Q: Which surface of the target does the binder cover?

A: The target is a YbaK/aminoacyl-tRNA synthetase-associated domain-containing protein from Vibrio. The binder, a nanobody, covers short helices and the neighboring loops and strand, where hydrophobic side chains lie among charged ones. All structures and binding effects here, however plausible, are computed rather than measured.

Q: Here is the target: MKTNPIIQTRITQYLSEQQVPFHLLPHKTPAISIEDAARQRGISPSMMVKCILLKDMGGCYVLACVSGNDQTDPRKVRAVLSSRRITCASAQEVESVTGYSIGCVAPILLNTTIPIIFDKKIISLEHVTISSGSNMAGVELNLDDLLKLASPTISEISRQNPTQN

And the starting nanobody: QVQLVESGGGLVQAGGTLKLSCAASGSEVGEFFSAWYRQAPGKQRELVASIWDEDDTDYADSVKGRFTISKDNAENTLYLRMNSLKPEDTAVYYCKAIESERGNVDAYWGQGTQVTVSS

Backbone model:
């Protein structure tokens, strides 16, 4: 007997309601890292949009999004925001501000309206994956649709990950 | 709001040259992201070349050294000069532009122009 669990999240429901085409990419186990999620989804980490919630000295939040192949560079994010200091938000802040758990943050349907920044390298992709809001699945969709839904600022905010073989 | 129209495609022999043009209509198709993609029969569409500005270009490995992307902001036109064409370059070529204005980010695609490279 084959089971094909249908994971529904507020993201997959929203995309369906907006008539945005997407493919669900289920995991066999809860994803524990970007590399693990990419492996379980059968995709390159370069197609993954990795989101990190940051907070400046004034307590203002920003969601920084980079390719799974790259790391967010806090110095470049500070330059975009003209801020002197930015730190990672706590797990509780991530949940309250975004509505997602750490590791499951997507750049749409945030609980709070905050600035979203996409790294330039994301823009050259045609298809991307984002979190489904669950550690048991990702969602693949067209970049163009994601840009329209997320309305991000686009800037260079990444540095390359060390090469791994 | 932005309309993209490609031209310059056609039939060319291997080793030949073509120059594709993509005329943009809209008062401020600025120095934001523009690109050429292509789709060969039975294959997924792929990025060929992209440009943020004249010093920020990127190319697919399969075309690097043979193709050149450029844009003329005065003419609101994106170009792709294709040298040393090969049969595997046969595809429909599409231009793309992304506009970011007043909190909206929209992508625009041209209708495509056919390039056919005969051996």
């Amino acid at each position: 007997m084959k089971t094909n669990p249908i994971i529904q999240t507020r993201i997959t429901q929203y995309l369906s309601e907006q008539q945005v085409p997407f493919h669900l990419l289920p995991h066999k186990t809860p994803a524990i890292s970007i590399e693990d999620a990419a492996r379980q989804r059968g995709i390159s980490p370069s197609m993954m949009v990795k989101c990190i919630l940051l907070k400046d000295m004034g307590g203002c939040y920003v969601l920084a999004c980079v390719s799974g192949n790259d790391q967010t560079d806090p110095r470049k994010v500070r330059a975009v925001l003209s801020s002197r200091r930015i730190t990672c938000a706590s797990a509780q802040e991530v949940e309250s501000v975004t509505g997602y758990s750490i590791g499951c943050v997507a750049p749409i349907l945030l609980n709070t309206t905050i600035p979203i920044i996409f790294d330039k390298k994301i823009i050259s992709l045609e298809h991307v994956t984002i979190s489904s809001g669950s550690n048991m699945a990702g969602v693949e969709l067209n970049l163009d649709d994601l840009l329209k839904l997320a309305s991000p600022t686009i800037s260079e905010i990444s540095r390359q990950n060390p090469t791994q073989n | 709001q932005v309309q993209l129209v490609e031209s310059g495609g056609g039939l060319v022999q291997a080793g030949g040259t073509l120059k594709l043009s993509c005329a943009a209509s809209g008062s401020e198709v600025g120095e934001f992201f523009s690109a050429w993609y292509r789709q060969a029969p039975g294959k997924q569409r792929e990025l060929v070349a992209s440009i943020w500005d004249e010093d920020d270009t990127d190319y697919a490995d399969s075309v690097k050294g043979r193709f050149t992307i450029s844009k003329d902001n005065a003419e609101n036109t994106l170009y792709l000069r294709m040298n040393s064409l090969k049969p595997e370059d046969t595809a429909v070529y599409y231009c793309k532009a992304i506009e970011s204005e007043r909190g909206n980010v929209d992508a625009y695609w041209g209708q495509g122009t056919q390039v056919t490279v005969s051996s």

Numbering runs sequentially along each chain, not by an antibody scheme. Each mutant is compared with the template, the best design so far. Does changing the binder's alanine 107 to tyrosine strengthen predicted binding?

A: No, predicted binding weakens sharply. Ala107, in CDR3, rests against the target's Asp144, whereas the mutant has no reliable pose. A phenol ring probably needs more room than this spot offers.

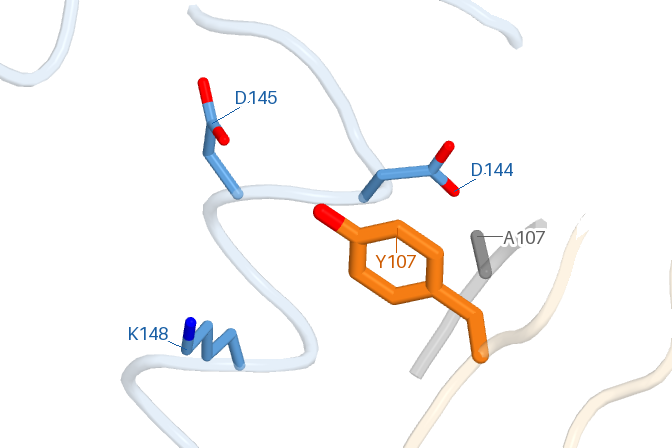
Alanine 107 to tyrosine near the target's Asp144, Asp145 and Lys148, with the old side chain gray, the new one orange and target residues blue. The close-ups each come from a single predicted structure, whose polar contacts are dashed; the discussion ignores those that don't recur across predictions.

Q: Good or bad for binding: aspartate 56 to lysine, isoleucine 98 to tryptophan and valine 105 to isoleucine together?

A: Very bad, by prediction. In the template, CDR2's Asp56 forms a salt bridge with the target's Lys120. In CDR3, Ile98 grazes the target's Ile123 and Leu147, while Val105 nestles against its Leu147, Ser151 and Pro152. No dependable pose remains. Charge repulsion or crowding could be responsible, but no replacement can be singled out.

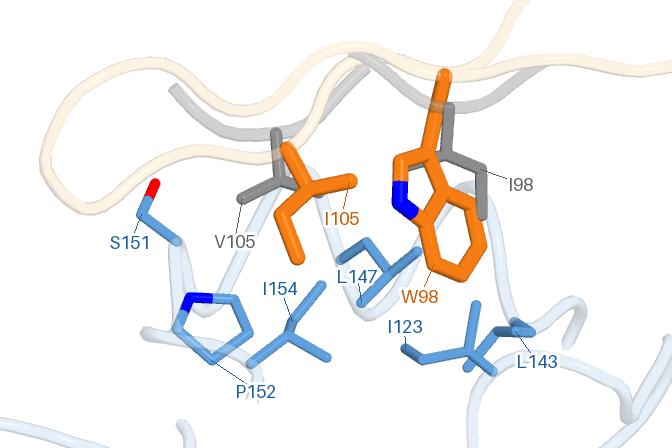
Valine 105 to isoleucine and isoleucine 98 to tryptophan, overlaid on the template's pose near the target's Ile123, Leu147 and Pro152.

Q: If built, would the phenylalanine 33 to isoleucine mutant outbind the template?

A: Probably not; it is predicted to fall short. Phe33, in CDR1, lies against the target's Ile123 and Ser124. Isoleucine keeps Ile123 but trades Ser124 for Ile154. The binder's Tyr37 gains a hydrogen bond to the Ile123 backbone and its Leu47 meets Ser124, yet these apparently cannot make up for the flat ring.

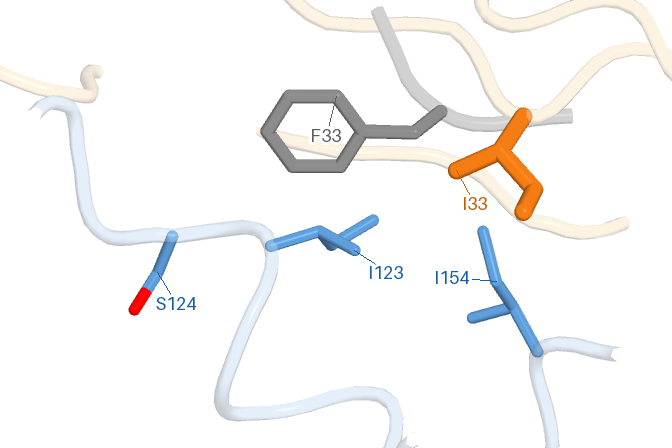
Phenylalanine 33 to isoleucine, with the target's Ile123, Ser124 and Ile154.

Q: What is the verdict on glycine 103 to threonine: tighter, looser or the same?

A: Much looser, as modelled. Both residues hydrogen-bond through the CDR3 backbone to the target's Ser151, so the contacts don't explain it. Threonine's branching close to the backbone may strain the loop.

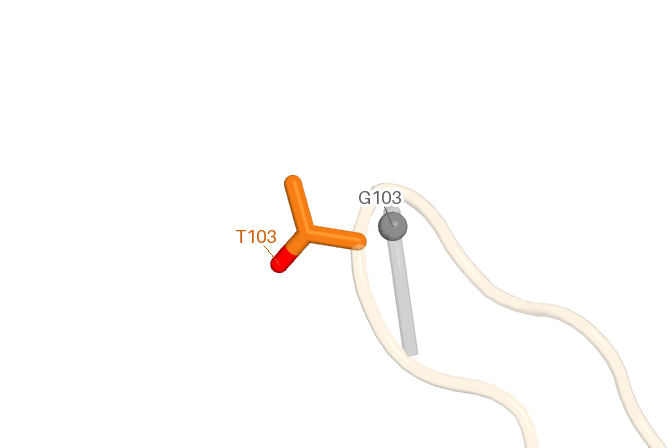
Glycine 103 to threonine, with no target residue close enough to draw.

Q: Tell me plainly whether combining phenylalanine 33 to methionine, aspartate 106 to leucine and alanine 107 to glutamate helps or harms.

A: It harms predicted binding greatly, leaving no trustworthy pose. The ring against the target's Ile123 and Ser124 goes, as does the binder's Asp106 salt bridge to the target's Lys148. Glutamate also puts negative charge where alanine met the target's Asp144. Any of these might contribute.

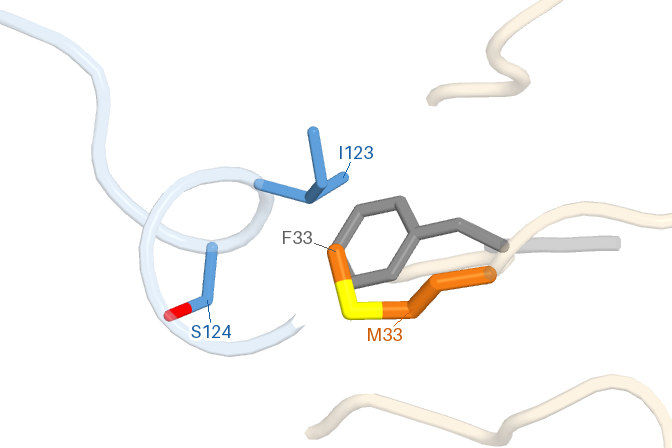
Phenylalanine 33 to methionine, overlaid on the template's pose beside the target's Ile123 and Ser124.

Q: Does aspartate 106 to glycine alone bring stronger binding?

A: No, computed binding is far weaker. The salt bridge to the target's Lys148 disappears, and glycine makes no lasting contact. That charge pair seems important, though glycine may also loosen CDR3.

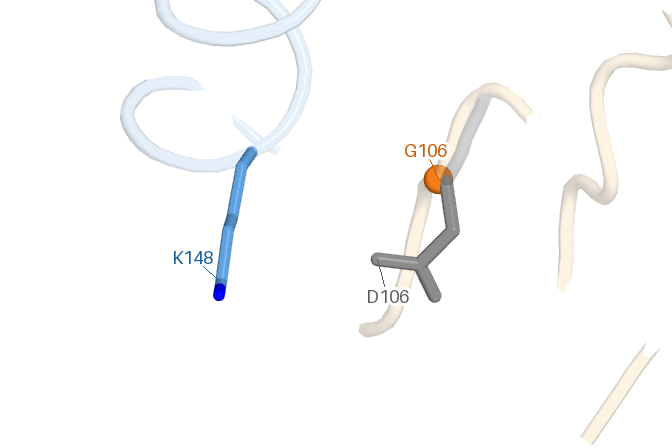
Aspartate 106 to glycine, with the target's Lys148.

Q: Is phenylalanine 33 to glutamate good or bad?

A: Very bad in the prediction. Packing against the target's Ile123 and Ser124 gives way to an uncertain pose. A carboxylate is costly to strip of water and likely a poor partner for isoleucine's hydrocarbon.

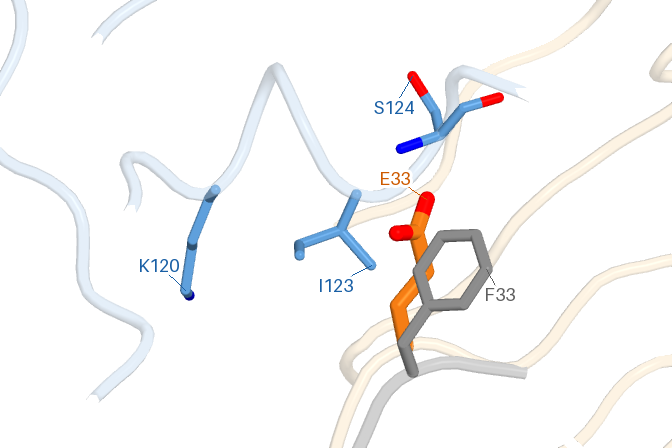
Phenylalanine 33 to glutamate, overlaid on the template's pose near the target's Lys120, Ile123 and Ser124.

Q: Would a glutamate 31 to phenylalanine mutant beat the template?

A: Most likely, yes; predicted binding improves, and this becomes the template. Neither residue at this CDR1 position holds a steady target contact. Elsewhere, the binder's Trp109 gains packing against the target's Glu126, while its Asp56 loses the bridge to Lys120. The benefit may be indirect, through a shift in how the binder sits.

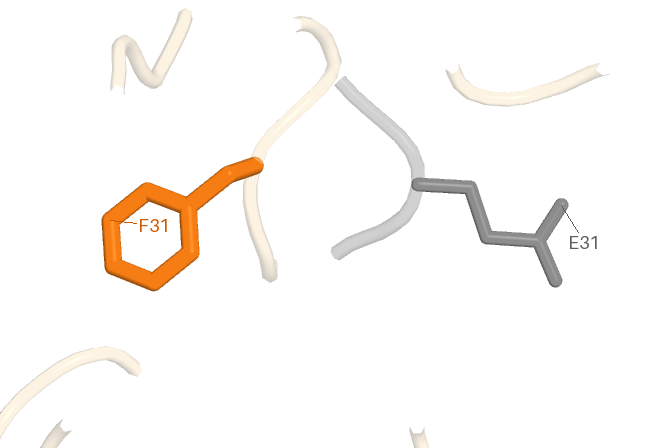
Glutamate 31 to phenylalanine, with the old binder overlaid on the new pose and no target residue close enough to draw.

Q: Tighter, looser or the same with phenylalanine 32 to valine?

A: Tighter, by prediction, so valine joins Phe31 in the template. Phe32, in CDR1, leans on the target's Ile154, whereas valine has no persistent contact. Losing a contact doesn't explain the gain; perhaps the smaller side chain lets the loop settle.

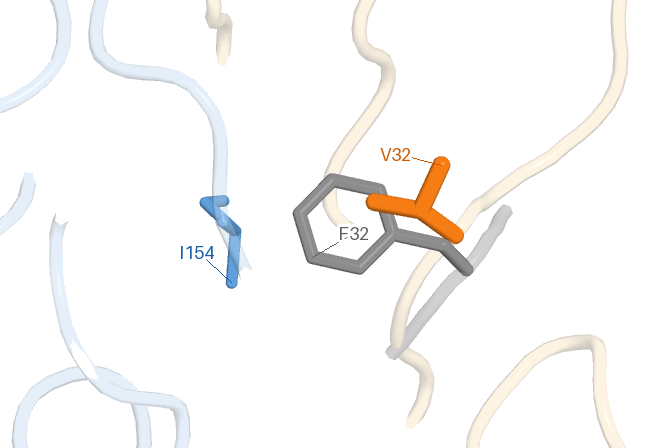
Phenylalanine 32 to valine, with the target's Ile154.

Q: Does glutamate 54 to aspartate help or harm?

A: Neither, really; modelled binding is about level, and the template keeps glutamate. Both acids reach from CDR2 to form a salt bridge with the target's Lys120, so the shorter one apparently suffices.

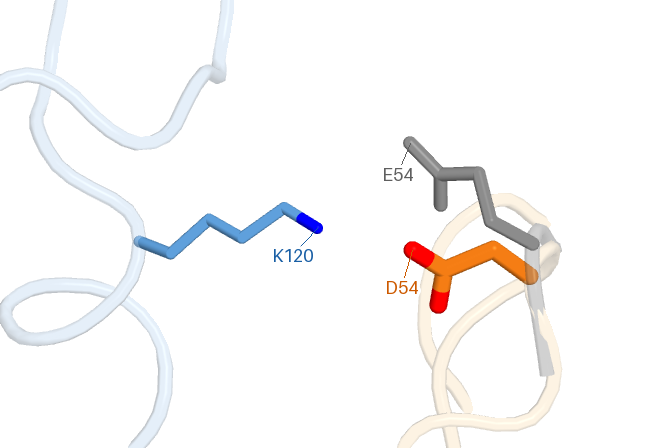
Glutamate 54 to aspartate, with the target's Lys120.

Q: Does valine 105 to serine make binding stronger?

A: No, it is predicted to be far weaker. Serine still touches the target's Leu147 and Pro152 and adds a hydrogen bond to the Pro152 backbone. However, packing with Ser151 is lost, and the binder's Trp109 no longer rests on the target's Glu126. The new bond seems a poor substitute for valine's hydrophobic bulk.

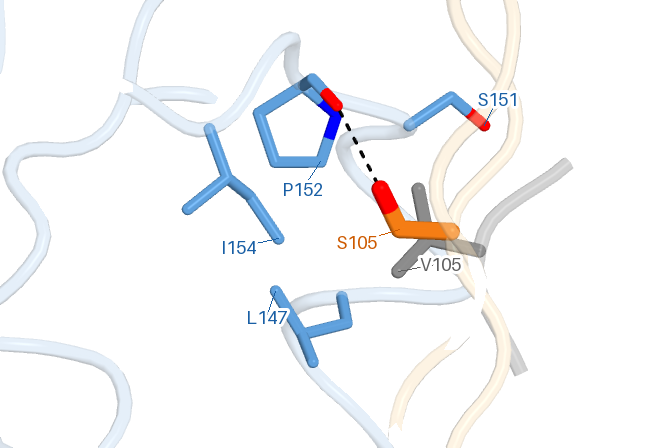
Valine 105 to serine, with the target's Leu147, Ser151, Pro152 and Ile154.

Q: Good or bad: glutamate 54 to aspartate, glutamate 101 to glycine and arginine 102 to isoleucine together?

A: Neither, in the prediction, so the template stands. Aspartate again preserves the bridge to the target's Lys120. The two CDR3 positions have no stable target contact before or after, which may explain their tolerance.

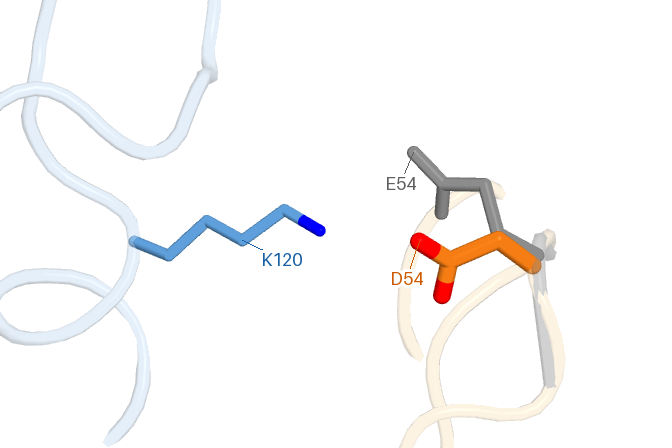
Glutamate 54 to aspartate in the combined mutant, with the target's Lys120.

Q: Would an isoleucine 98 to threonine mutant outdo the template?

A: Probably not; it is expected to fall far short. Isoleucine brushes the target's Ile123 and Leu147, threonine only Ile123. The binder's Phe33 and Val105 gain contacts with the target's Ser124 and Ile154, respectively. Such small shifts hardly explain the drop, but isoleucine may seal the hydrophobic patch or support CDR3.

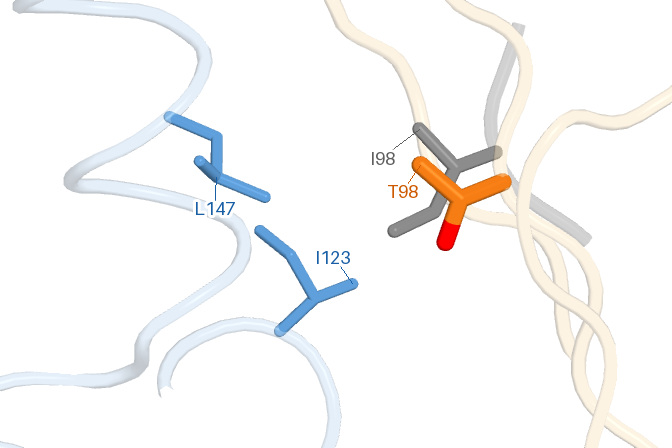
Isoleucine 98 to threonine, with the target's Ile123 and Leu147.

Q: What is the verdict on phenylalanine 33 to tyrosine, aspartate 55 to glycine and asparagine 104 to arginine together?

A: Tighter, as computed, and all three enter the template. Tyrosine keeps an aromatic ring on the target's Ile123. The binder's position 55, in CDR2, remains without a steady contact, and its position 104, in CDR3, still only skims the target's Ser151. These contacts don't account for the gain, and no single replacement can take the credit.

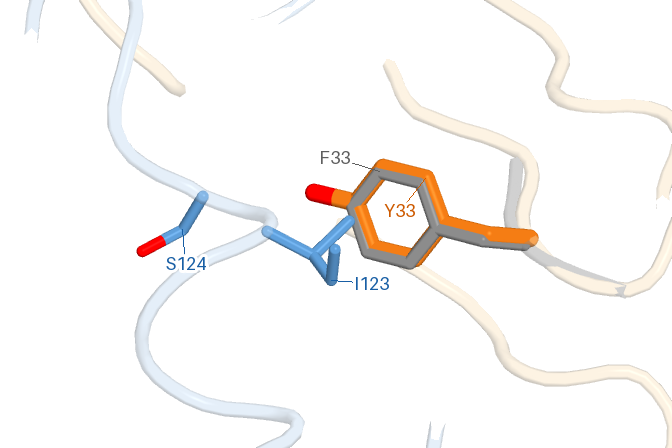
Phenylalanine 33 to tyrosine, with the target's Ile123 and Ser124.

Q: Plainly, does glycine 103 to glutamine help or harm?

A: Neither; predicted binding is about the same, and glycine stays. The backbone hydrogen bond to the target's Ser151 gives way to a light touch, so that bond appears dispensable. Unlike threonine, glutamine doesn't branch near the backbone, which may matter, although the templates also differ.

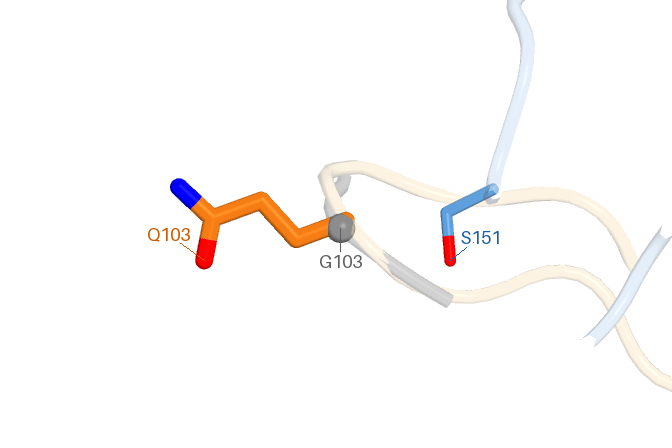
Glycine 103 to glutamine, with the target's Ser151.

Q: Does lysine 96 to glutamate bring stronger binding?

A: No, predicted binding weakens drastically. Lys96, in CDR3, forms a salt bridge with the target's Asp144, and the mutant finds no convincing pose. Reversing the charge probably turns attraction into repulsion.

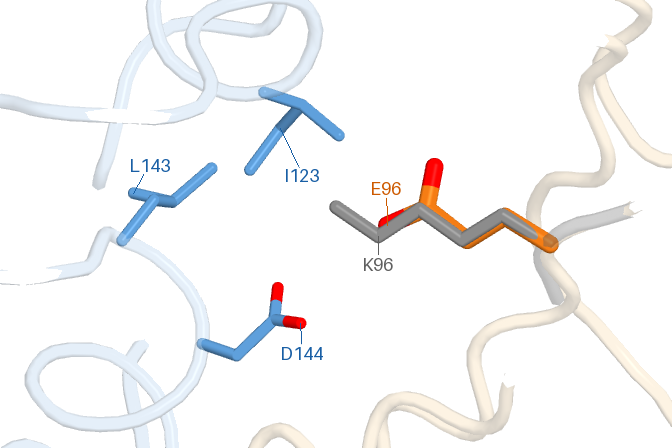
Lysine 96 to glutamate, overlaid on the template's pose near the target's Ile123, Leu143 and Asp144.

Q: Which design is best overall?

A: The template carrying Phe31, Val32, Tyr33, Gly55 and Arg104. It has a confidently modelled interface and is predicted to bind far better than the starting nanobody.

Its sequence is: QVQLVESGGGLVQAGGTLKLSCAASGSEVGFVYSAWYRQAPGKQRELVASIWDEGDTDYADSVKGRFTISKDNAENTLYLRMNSLKPEDTAVYYCKAIESERGRVDAYWGQGTQVTVSS

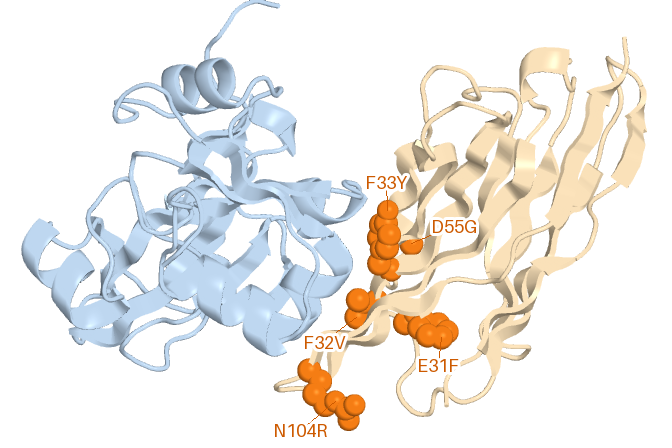
The final complex, with the target pale blue, the binder pale orange and side chains that differ from the start as orange spheres.

Q: What does this target want from a binder?

A: The predictions favor hydrophobic cover for the target's Ile123, Leu147 and Pro152, supplied by an aromatic ring at binder position 33, isoleucine at 98 and valine at 105. They also favor complementary charges: the binder's Lys96 against Asp144, its Asp106 against Lys148, and either acid at its position 54 against Lys120.

Other binder contacts are present but never varied. Trp52 covers the target's Lys120, Ile123 and Ile154. From the framework, Tyr37 bonds to the target's Ser124 backbone, Arg45 pairs with its Glu126, and Trp109 meets its Glu126 and Asp144.

On the binder, the predictions favor keeping position 107 small, with Phe31 and Val32 in CDR1, though those two make no steady contact. They disfavor small polar residues at 98 or 105, glutamate or isoleucine at 33, threonine at 103, and giving up the charge pairs at 96 or 106.